# Shaping a minibinder against a liverwort EthD domain protein

The target is an EthD domain-containing protein from the liverwort Marchantia polymorpha.

Target sequence: MVRRRVVLKLTGFVKRKEGMSFEEFDHHWTNNHGPLLASLPIFKEKLIKYSQIHVRQTDMNSSLSKGLPMMMGYDGIMEAYAEKMEDFVALFESEEYKSLVIPDEERFVDRSQFKMFIGYEEIHWDRDDDKSFSS

The starting design is a helical minibinder of 72 residues.

Starting sequence: DEEEAARRDDEGDAMVISILAQALPDMPDPEALKLIRKLLKRLKPKYPDLPDDVKNRVNRAESIIKKHERRQ

In silico complex, binder last:
Amino acid sequence: MVRRRVVLKLTGFVKRKEGMSFEEFDHHWTNNHGPLLASLPIFKEKLIKYSQIHVRQTDMNSSLSKGLPMMMGYDGIMEAYAEKMEDFVALFESEEYKSLVIPDEERFVDRSQFKMFIGYEEIHWDRDDDKSFSS
Amino acid sequence: DEEEAARRDDEGDAMVISILAQALPDMPDPEALKLIRKLLKRLKPKYPDLPDDVKNRVNRAESIIKKHERRQ
């Protein structure tokens, strides 16, 4: 039986600042930026979920990836989930985004190369959700 | 400081325009279009002095909106 979850999802492609090592980028993103967002009430209120995909260079350069049409040039992917477009707008118009989040991103992200798209996520299968419901 | 705050405010506005314009063809919303127009009205007088990447976001969003309005 197919389960469908329909939420708005913003997927953002993140590139680190010029001259920064991936390790420095990865450390800041995990230990500073993620917790910053989690500390802000408006982010917790407006976003159903926030997650980070950290692009490991060993995985991208592995023999298993050779010949595959890999999307290169980004160091990470952020994903944010909201009920409606107005939730994203409220976040990006907020004082917290402009005065706290943007300055932190400027420490480790090349914001000029950020790319994004918004769409609806449709989940046809999630084995872990089935397990969590069986308790 | 005031220049940095103004720049970040413009970047936030440009981000909102980009998000709403990108979604406009698939999720038409008169309130979203109204907000886009309000924010463009705020940014256009500053356009010559905006950073190139902010200019590019505004240009792309205007192209999407123009194409969308022609289809309506």
């Amino acid at each position: 039986m197919v389960r469908r979850r329909v939420v708005l999802k913003l997927t953002g492609f993140v590139k680190r600042k010029e001259g920064m090592s991936f390790e420095e980028f990865d450390h800041h993103w995990t230990n500073n930026h993620g917790p910053l967002l989690a500390s802000l009430p408006i982010f917790k209120e407006k976003l159903i979920k926030y997650s980070q995909i950290h692009v490991r260079q060993t995985d991208m350069n592995s023999s298993l990836s050779k010949g595959l049409p890999m999307m290169m040039g980004y160091d990470g992917i952020m994903e944010a989930y909201a009920e409606k477009m107005e939730d994203f707008v409220a976040l990006f118009e907020s004082e917290e985004y402009k005065s706290l989040v943007i300055p932190d991103e400027e420490r480790f992200v090349d914001r000029s190369q950020f790319k994004m798209f918004i769409g609806y996520e449709e989940i046809h299968w999630d084995r872990d959700d089935d397990k969590s419901f069986s308790s | 400081d005031e220049e940095e705050a103004a720049r970040r405010d413009d970047e936030g506005d440009a981000m909102v325009i980009s998000i709403l314009a990108q979604a406009l063809p698939d999720m038409p919303d008169p309130e979203a279009l109204k907000l886009i127009r309000k924010l463009l009205k705020r940014l256009k007088p500053k356009y010559p002095d905006l950073p190139d990447d902010v200019k590019n976001r505004v240009n792309r969003a205007e192209s999407i909106i123009k194409k969308h309005e022609r289809r309506q």

The site spans helices and strands of the target. It includes nonpolar residues such as Val89, Phe92, Met116 and Ile118, and charged ones such as Lys98, Glu106 and Arg111.

All structures here, and all judgments of whether binding rises, falls or holds, come from computation rather than measurement. Each round makes substitutions in the template, the best design so far, and compares the result with it.

## The charged start of helix 1

Problem 1. Might E11F/S18V make this a weaker binder?

Solution. Yes, it is predicted to be weaker. The binder's Glu11 forms a salt bridge with the target's Arg111 while lying near its like-charged Glu106, and Ser18 grazes the target's Met116. With both made nonpolar, the binder cannot be placed reliably, so we cannot tell which substitution is responsible. The template stays.

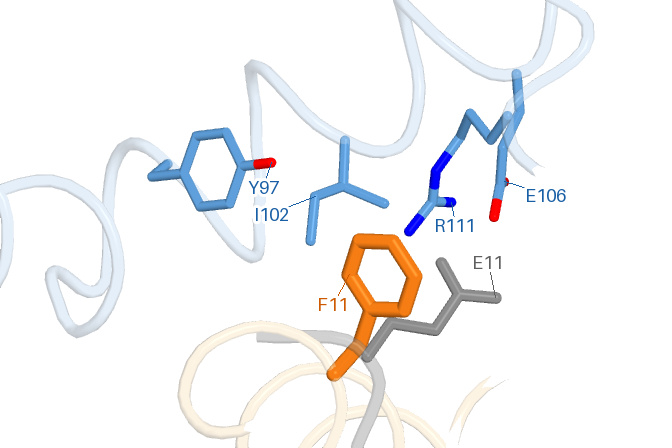
E11F is shown near the target's Glu106 and Arg111, with old side chains gray, new ones orange and target residues blue in all close-ups. The close-ups each come from a single predicted structure, whose polar contacts are dashed; the discussion ignores those that don't recur across predictions.

Problem 2. Would R8K/D53S make binding worse or better?

Solution. Worse, by prediction. The binder's Arg8 lies against the target's Ile102 and Pro103 and pairs with Glu106, while Asp53 in helix 3 rests on the target's Ser112. Lysine keeps the charge but lacks arginine's broad, flat tip, and serine is shorter than aspartate. Either could matter, but no dependable complex emerges to inspect. We drop both.

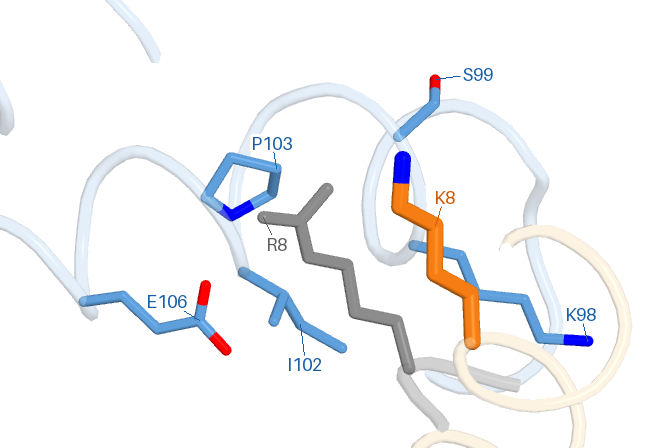
R8K is shown beside the target's Ile102, Pro103 and Glu106.

Problem 3. Is R8A/E11A neutral as far as binding goes?

Solution. Yes, it is computed to be about neutral, and the template stays. Both residues lose their salt bridges: Ala8 now touches the target's Lys98, and Ala11 only brushes Ile102 and Arg111. The binder's Arg7 also loses its pairing with Glu106. Compensation may come from less like-charge crowding around Glu106, and from the binder's Asp53 pairing with Arg111 and its Ile19 reaching Phe88.

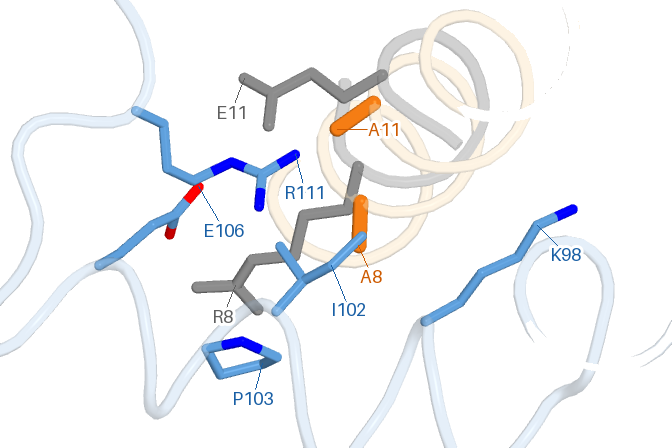
R8A/E11A is shown with the target's Lys98, Ile102, Glu106 and Arg111.

## The middle of helix 1

Problem 4. Does I19F strengthen the binder's hold?

Solution. No, the predicted hold weakens. The binder's Ile19 nestles among the target's Phe92, Met116 and Ile118. Phenylalanine is also nonpolar, but its rigid ring may be too large for this space. The variant's position on the target is uncertain, and we keep isoleucine.

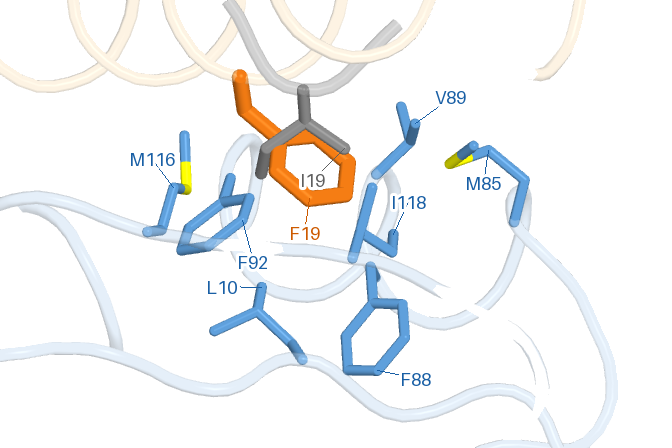
I19F is shown among the target's Phe92, Met116 and Ile118.

Problem 5. What is the expected effect of I19V/M27R?

Solution. Essentially none is expected. The smaller Val19 keeps the target's Phe92 and Ile118, loses Met116, and picks up Met85 and Phe88. In the binder's loop, Met27 lies on the target's Tyr120, whereas Arg27 finds no lasting partner. The gains may offset the losses, and the template is unchanged.

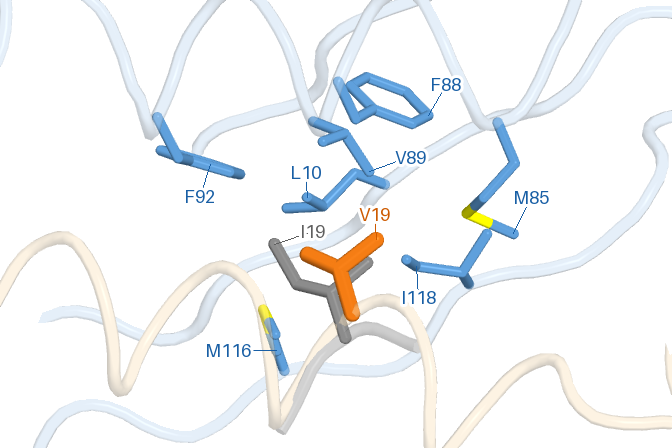
I19V is shown with the target's Met85, Phe88, Phe92, Met116 and Ile118.

Problem 6. What consequence does G12A have for binding?

Solution. Predicted binding becomes much stronger. The binder's Gly12 only skims the target's Phe92, Tyr97, Lys98 and Ile102, but alanine's methyl group settles against Tyr97 and Lys98. It probably fills a small gap, and alanine also favors a helix more than glycine does. The binder's Asp13 loses its salt bridge to Lys98, yet the variant becomes the template.

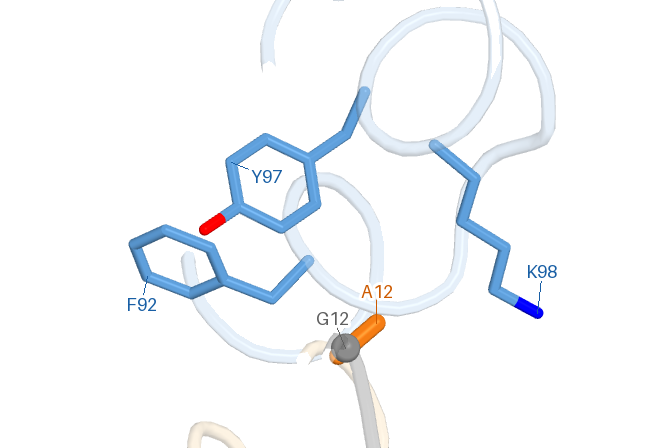
G12A is shown next to the target's Phe92, Tyr97 and Lys98.

## The loop, the other helices and their neighbors

Problem 7. Might D53G leave us with a weaker binder?

Solution. Yes, the prediction is weaker. The binder's Asp53 rests against the target's Ser112, which glycine hardly reaches. Removing the side chain probably costs that contact and may loosen helix 3. The template stays.

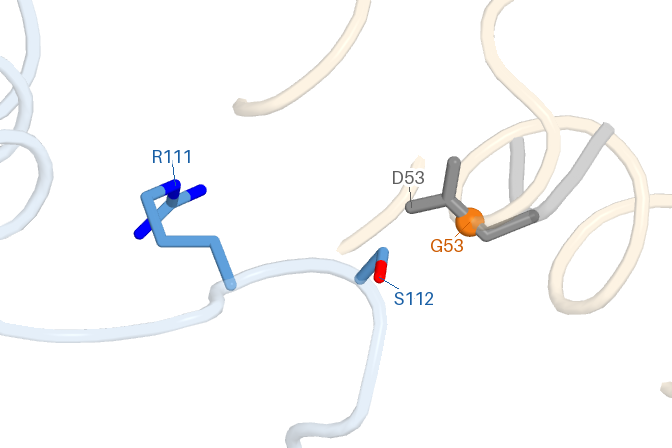
D53G is shown opposite the target's Arg111 and Ser112.

Problem 8. Would L35N make binding worse or better?

Solution. Much worse, as modelled, with no trustworthy placement on the target. The binder's Leu35, in helix 2, makes only glancing contact with the target's Val89 and Glu93, too little to explain the drop. Perhaps leucine supports the binder's own fold, which polar asparagine, a poor helix former, would unsettle. We keep leucine.

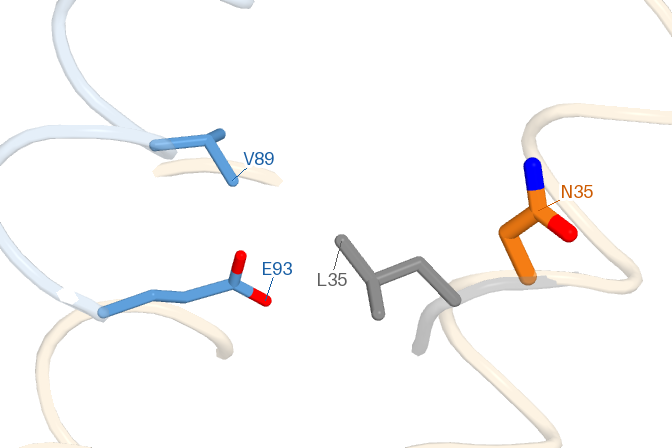
L35N is laid onto the earlier design's pose, near the target's Val89 and Glu93.

Problem 9. Is R7H/M27W a neutral change?

Solution. No, it is predicted to be detrimental. The binder's Arg7 pairs with the target's Glu106, while the shorter, mostly uncharged histidine holds no steady contact. Tryptophan at 27, despite its size, touches the target's Tyr120 less than flexible methionine does. We cannot apportion the loss, and neither substitution is kept.

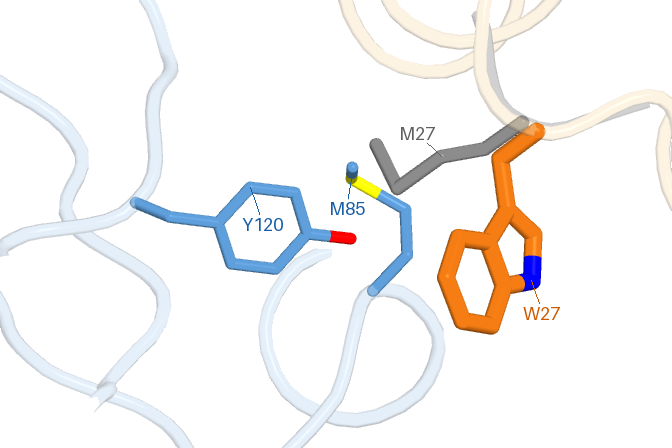
M27W is shown with the target's Met85 and Tyr120.

Problem 10. Does I19V/M27K strengthen the hold?

Solution. No, computed binding gets weaker, so the template stays. In this template, Ile19 touches the target's Met85, Phe92, Met116 and Ile118. Valine gives up Met116, and Lys27 abandons the target's Tyr120. Unlike in round 5, valine gains nothing in exchange, which may explain the difference, although the template and residue 27 also differ.

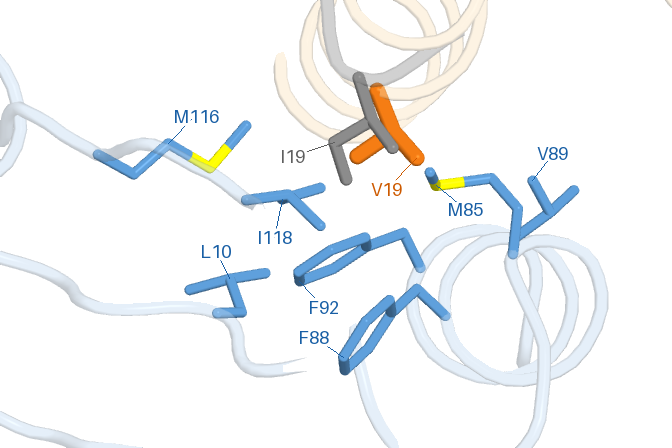
I19V is shown amid the target's Met85, Phe92, Met116 and Ile118.

## Helix 1 against the target's helices

Problem 11. What effect should we expect from V16I?

Solution. Binding is expected to stay about level. The binder's Val16 contacts the target's Val89 and Phe92, and isoleucine extends to Glu93 as well. There seems to be room for the extra carbon, but no clear reward, so the template keeps valine.

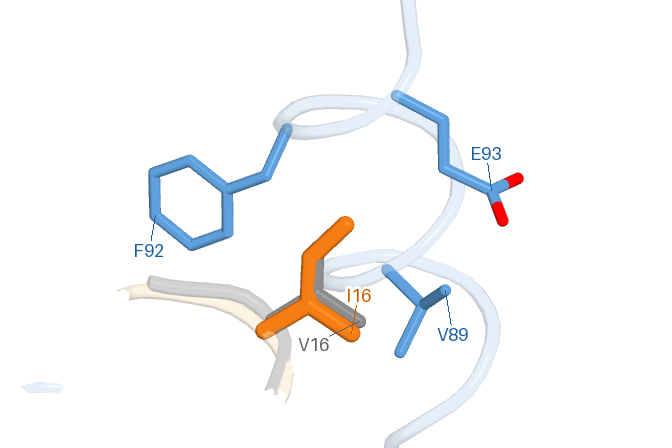
V16I is shown facing the target's Val89, Phe92 and Glu93.

Problem 12. What does A12I do to binding?

Solution. Predicted binding becomes far weaker. The binder's Ala12 fits against the target's Tyr97 and Lys98, but with isoleucine no convincing complex forms. Taken with round 6, this suggests a gap that holds a methyl group but not a branched side chain. Alanine stays.

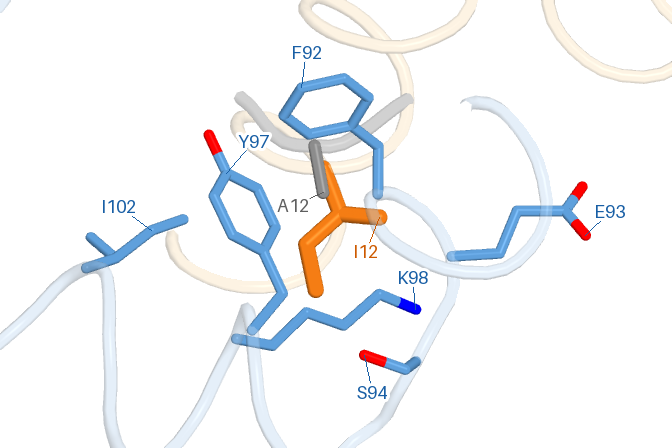
A12I is laid onto the earlier design's pose, by the target's Phe92, Tyr97 and Lys98.

Problem 13. Might R8Y make this a weaker binder?

Solution. Yes, weaker in the model, and we keep arginine. Like the binder's Arg8, tyrosine lies on the target's Ile102 and Pro103. It also touches Glu106, with a hydrogen bond replacing the salt bridge. A neutral ring may suit this acidic neighborhood less well than a flexible, positive side chain.

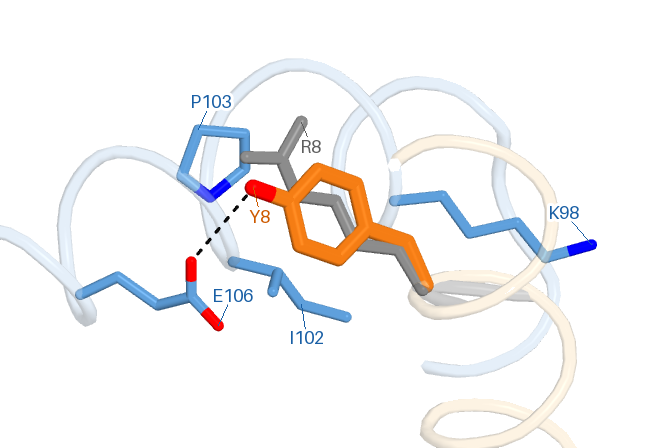
R8Y is shown against the target's Ile102, Pro103 and Glu106.

Problem 14. Would R8A by itself make binding worse or better?

Solution. Far worse, by prediction, and the template stays. Alanine removes the side chain that spans the target's Ile102, Pro103 and Glu106, and the binder's placement becomes unreliable. Round 3 tolerated this substitution, but alongside E11A and before G12A. Arginine's value thus seems to depend on context, perhaps because it offsets the binder's Glu11 near the target's Glu106.

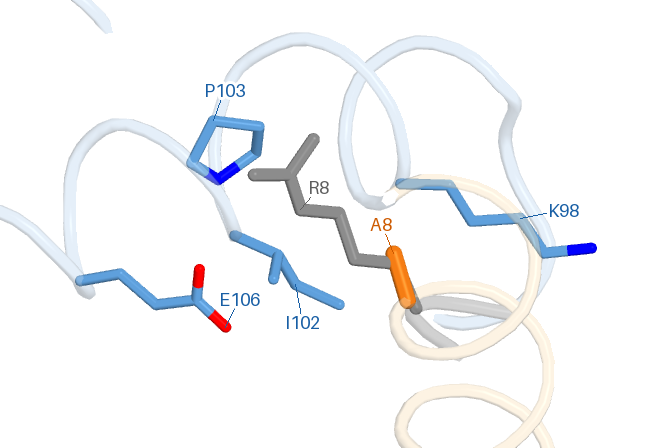
R8A is shown with the target's Lys98, Ile102, Pro103 and Glu106.

## Helix 3 and the target-facing side of helix 1

Problem 15. Is D53H neutral for binding?

Solution. No, it is predicted to be beneficial, and it joins the template. Histidine touches the target's Ser112 just as aspartate does, so the visible differences lie elsewhere. The binder's Ile19 gains Phe88, its Arg57 hydrogen-bonds to the backbone of Arg111, and its Asp9 and Glu11 no longer crowd the target's Glu95 and Glu106. A small shift in seating may account for the gain.

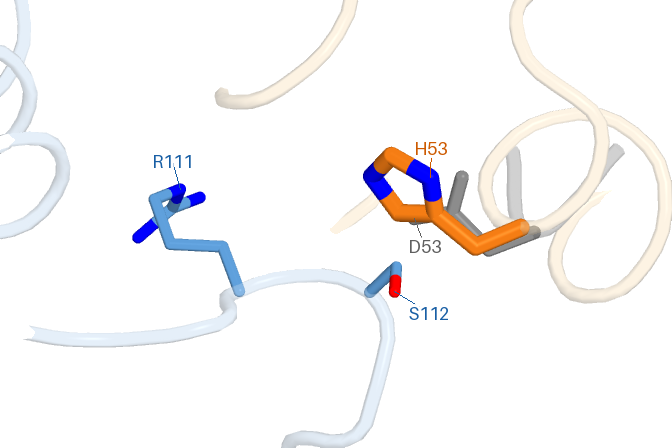
D53H is shown beside the target's Arg111 and Ser112.

Problem 16. Does E11W/H53R strengthen the hold?

Solution. No, the modelled hold is much weaker, and we keep neither. The binder's Glu11 pairs with the target's Arg111, and His53 lies on Ser112, but the variant has no credible bound arrangement. Tryptophan may crowd the interface, echoing the ring at 11 in round 1, or the binder's Arg53 may repel Arg111. This round cannot separate the two.

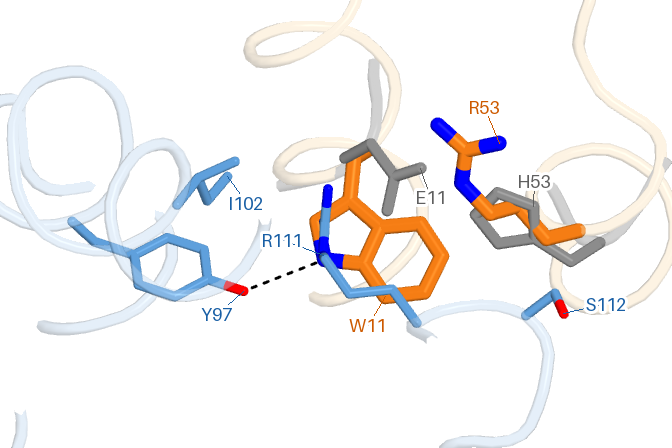
E11W/H53R is shown with the target's Tyr97, Ile102, Arg111 and Ser112.

Problem 17. What is the expected effect of M15I/V54N?

Solution. It is expected to enhance binding, and both substitutions enter the template. The binder's Met15 touches the target's Phe92, Phe114 and Met116; the more compact isoleucine lets go of Phe114. Residue 54 has no regular target contact before or after. The binder's Gln22 now reaches Phe117, while its Arg57 leaves Arg111. These contacts do not clearly explain the gain, and neither substitution can claim it alone.

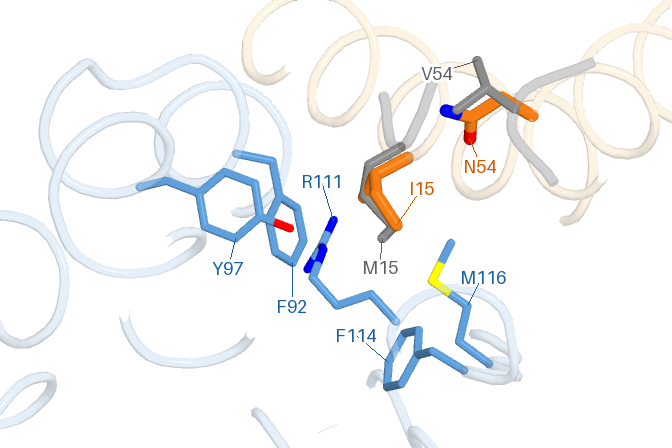
M15I/V54N is shown with the target's Phe92, Arg111, Phe114 and Met116.

Problem 18. What consequence does V16L/L33V have?

Solution. Predicted binding becomes stronger, and both are carried forward. Leu16 keeps valine's contacts with the target's Val89 and Phe92 and adds Glu93, while residue 33 stays off the target. The binder's Arg8 trades its Glu106 salt bridge for a hydrogen bond to the backbone of Lys98, and its Leu20 loses Val89. Isoleucine reached the same residues in round 11 without benefit, so leucine's shape, or an indirect effect of L33V, may matter.

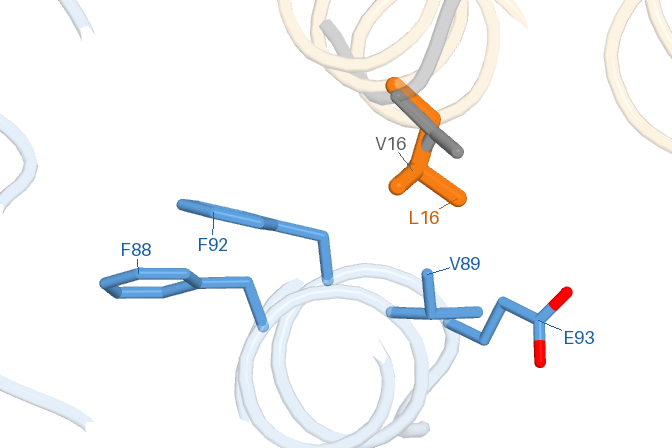
V16L is shown with the target's Phe88, Val89, Phe92 and Glu93.

## The whole interface

The best design comes from round 18 and carries G12A/M15I/V16L/L33V/D53H/V54N. It is predicted to bind far better than the start, with a confidently modelled interface.

Final sequence: DEEEAARRDDEADAILISILAQALPDMPDPEAVKLIRKLLKRLKPKYPDLPDHNKNRVNRAESIIKKHERRQ

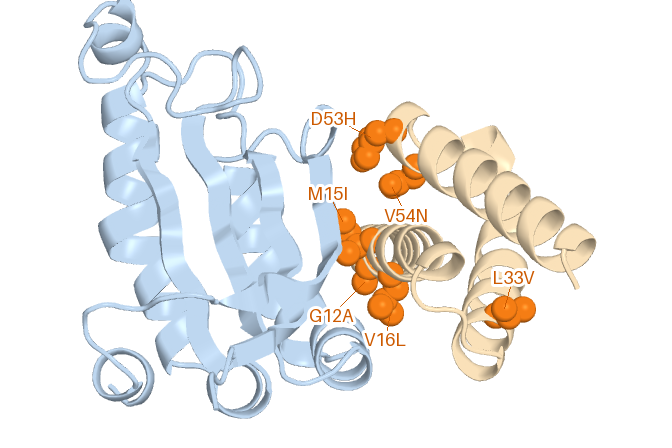
The whole final complex is shown with the target pale blue, the binder pale orange and side chains that differ from the start as orange spheres.

So what does this target want? The predictions favor a binder whose first helix presents nonpolar side chains of the proper size. Position 12 calls for alanine against the target's Tyr97 and Lys98. Medium aliphatic residues at 15, 16 and 19 surround the target's Phe92 and reach Val89, Met116 and Ile118. Further along, the binder's Leu20 meets Met85, and its Gln22 hydrogen-bonds to the backbone of Met116 and Ile118.

At the charged end, the predictions favor arginine at 8 across the target's Ile102 and Pro103, at least while the binder's Glu11 remains. Arg7, Asp9 and Glu11 pair with the target's Glu106, Lys98 and Arg111, respectively, though individual salt bridges can be lost without a net predicted cost. Beyond helix 1, the favored residues are methionine at 27 on the target's Tyr120, leucine at 35 near Val89, and histidine at 53 on Ser112.

The predictions argue against glycine or isoleucine at 12, phenylalanine at 19, asparagine at 35 and glycine at 53. Aromatic rings at 11 and replacements for Met27 also deserve caution, although they appear only alongside other substitutions.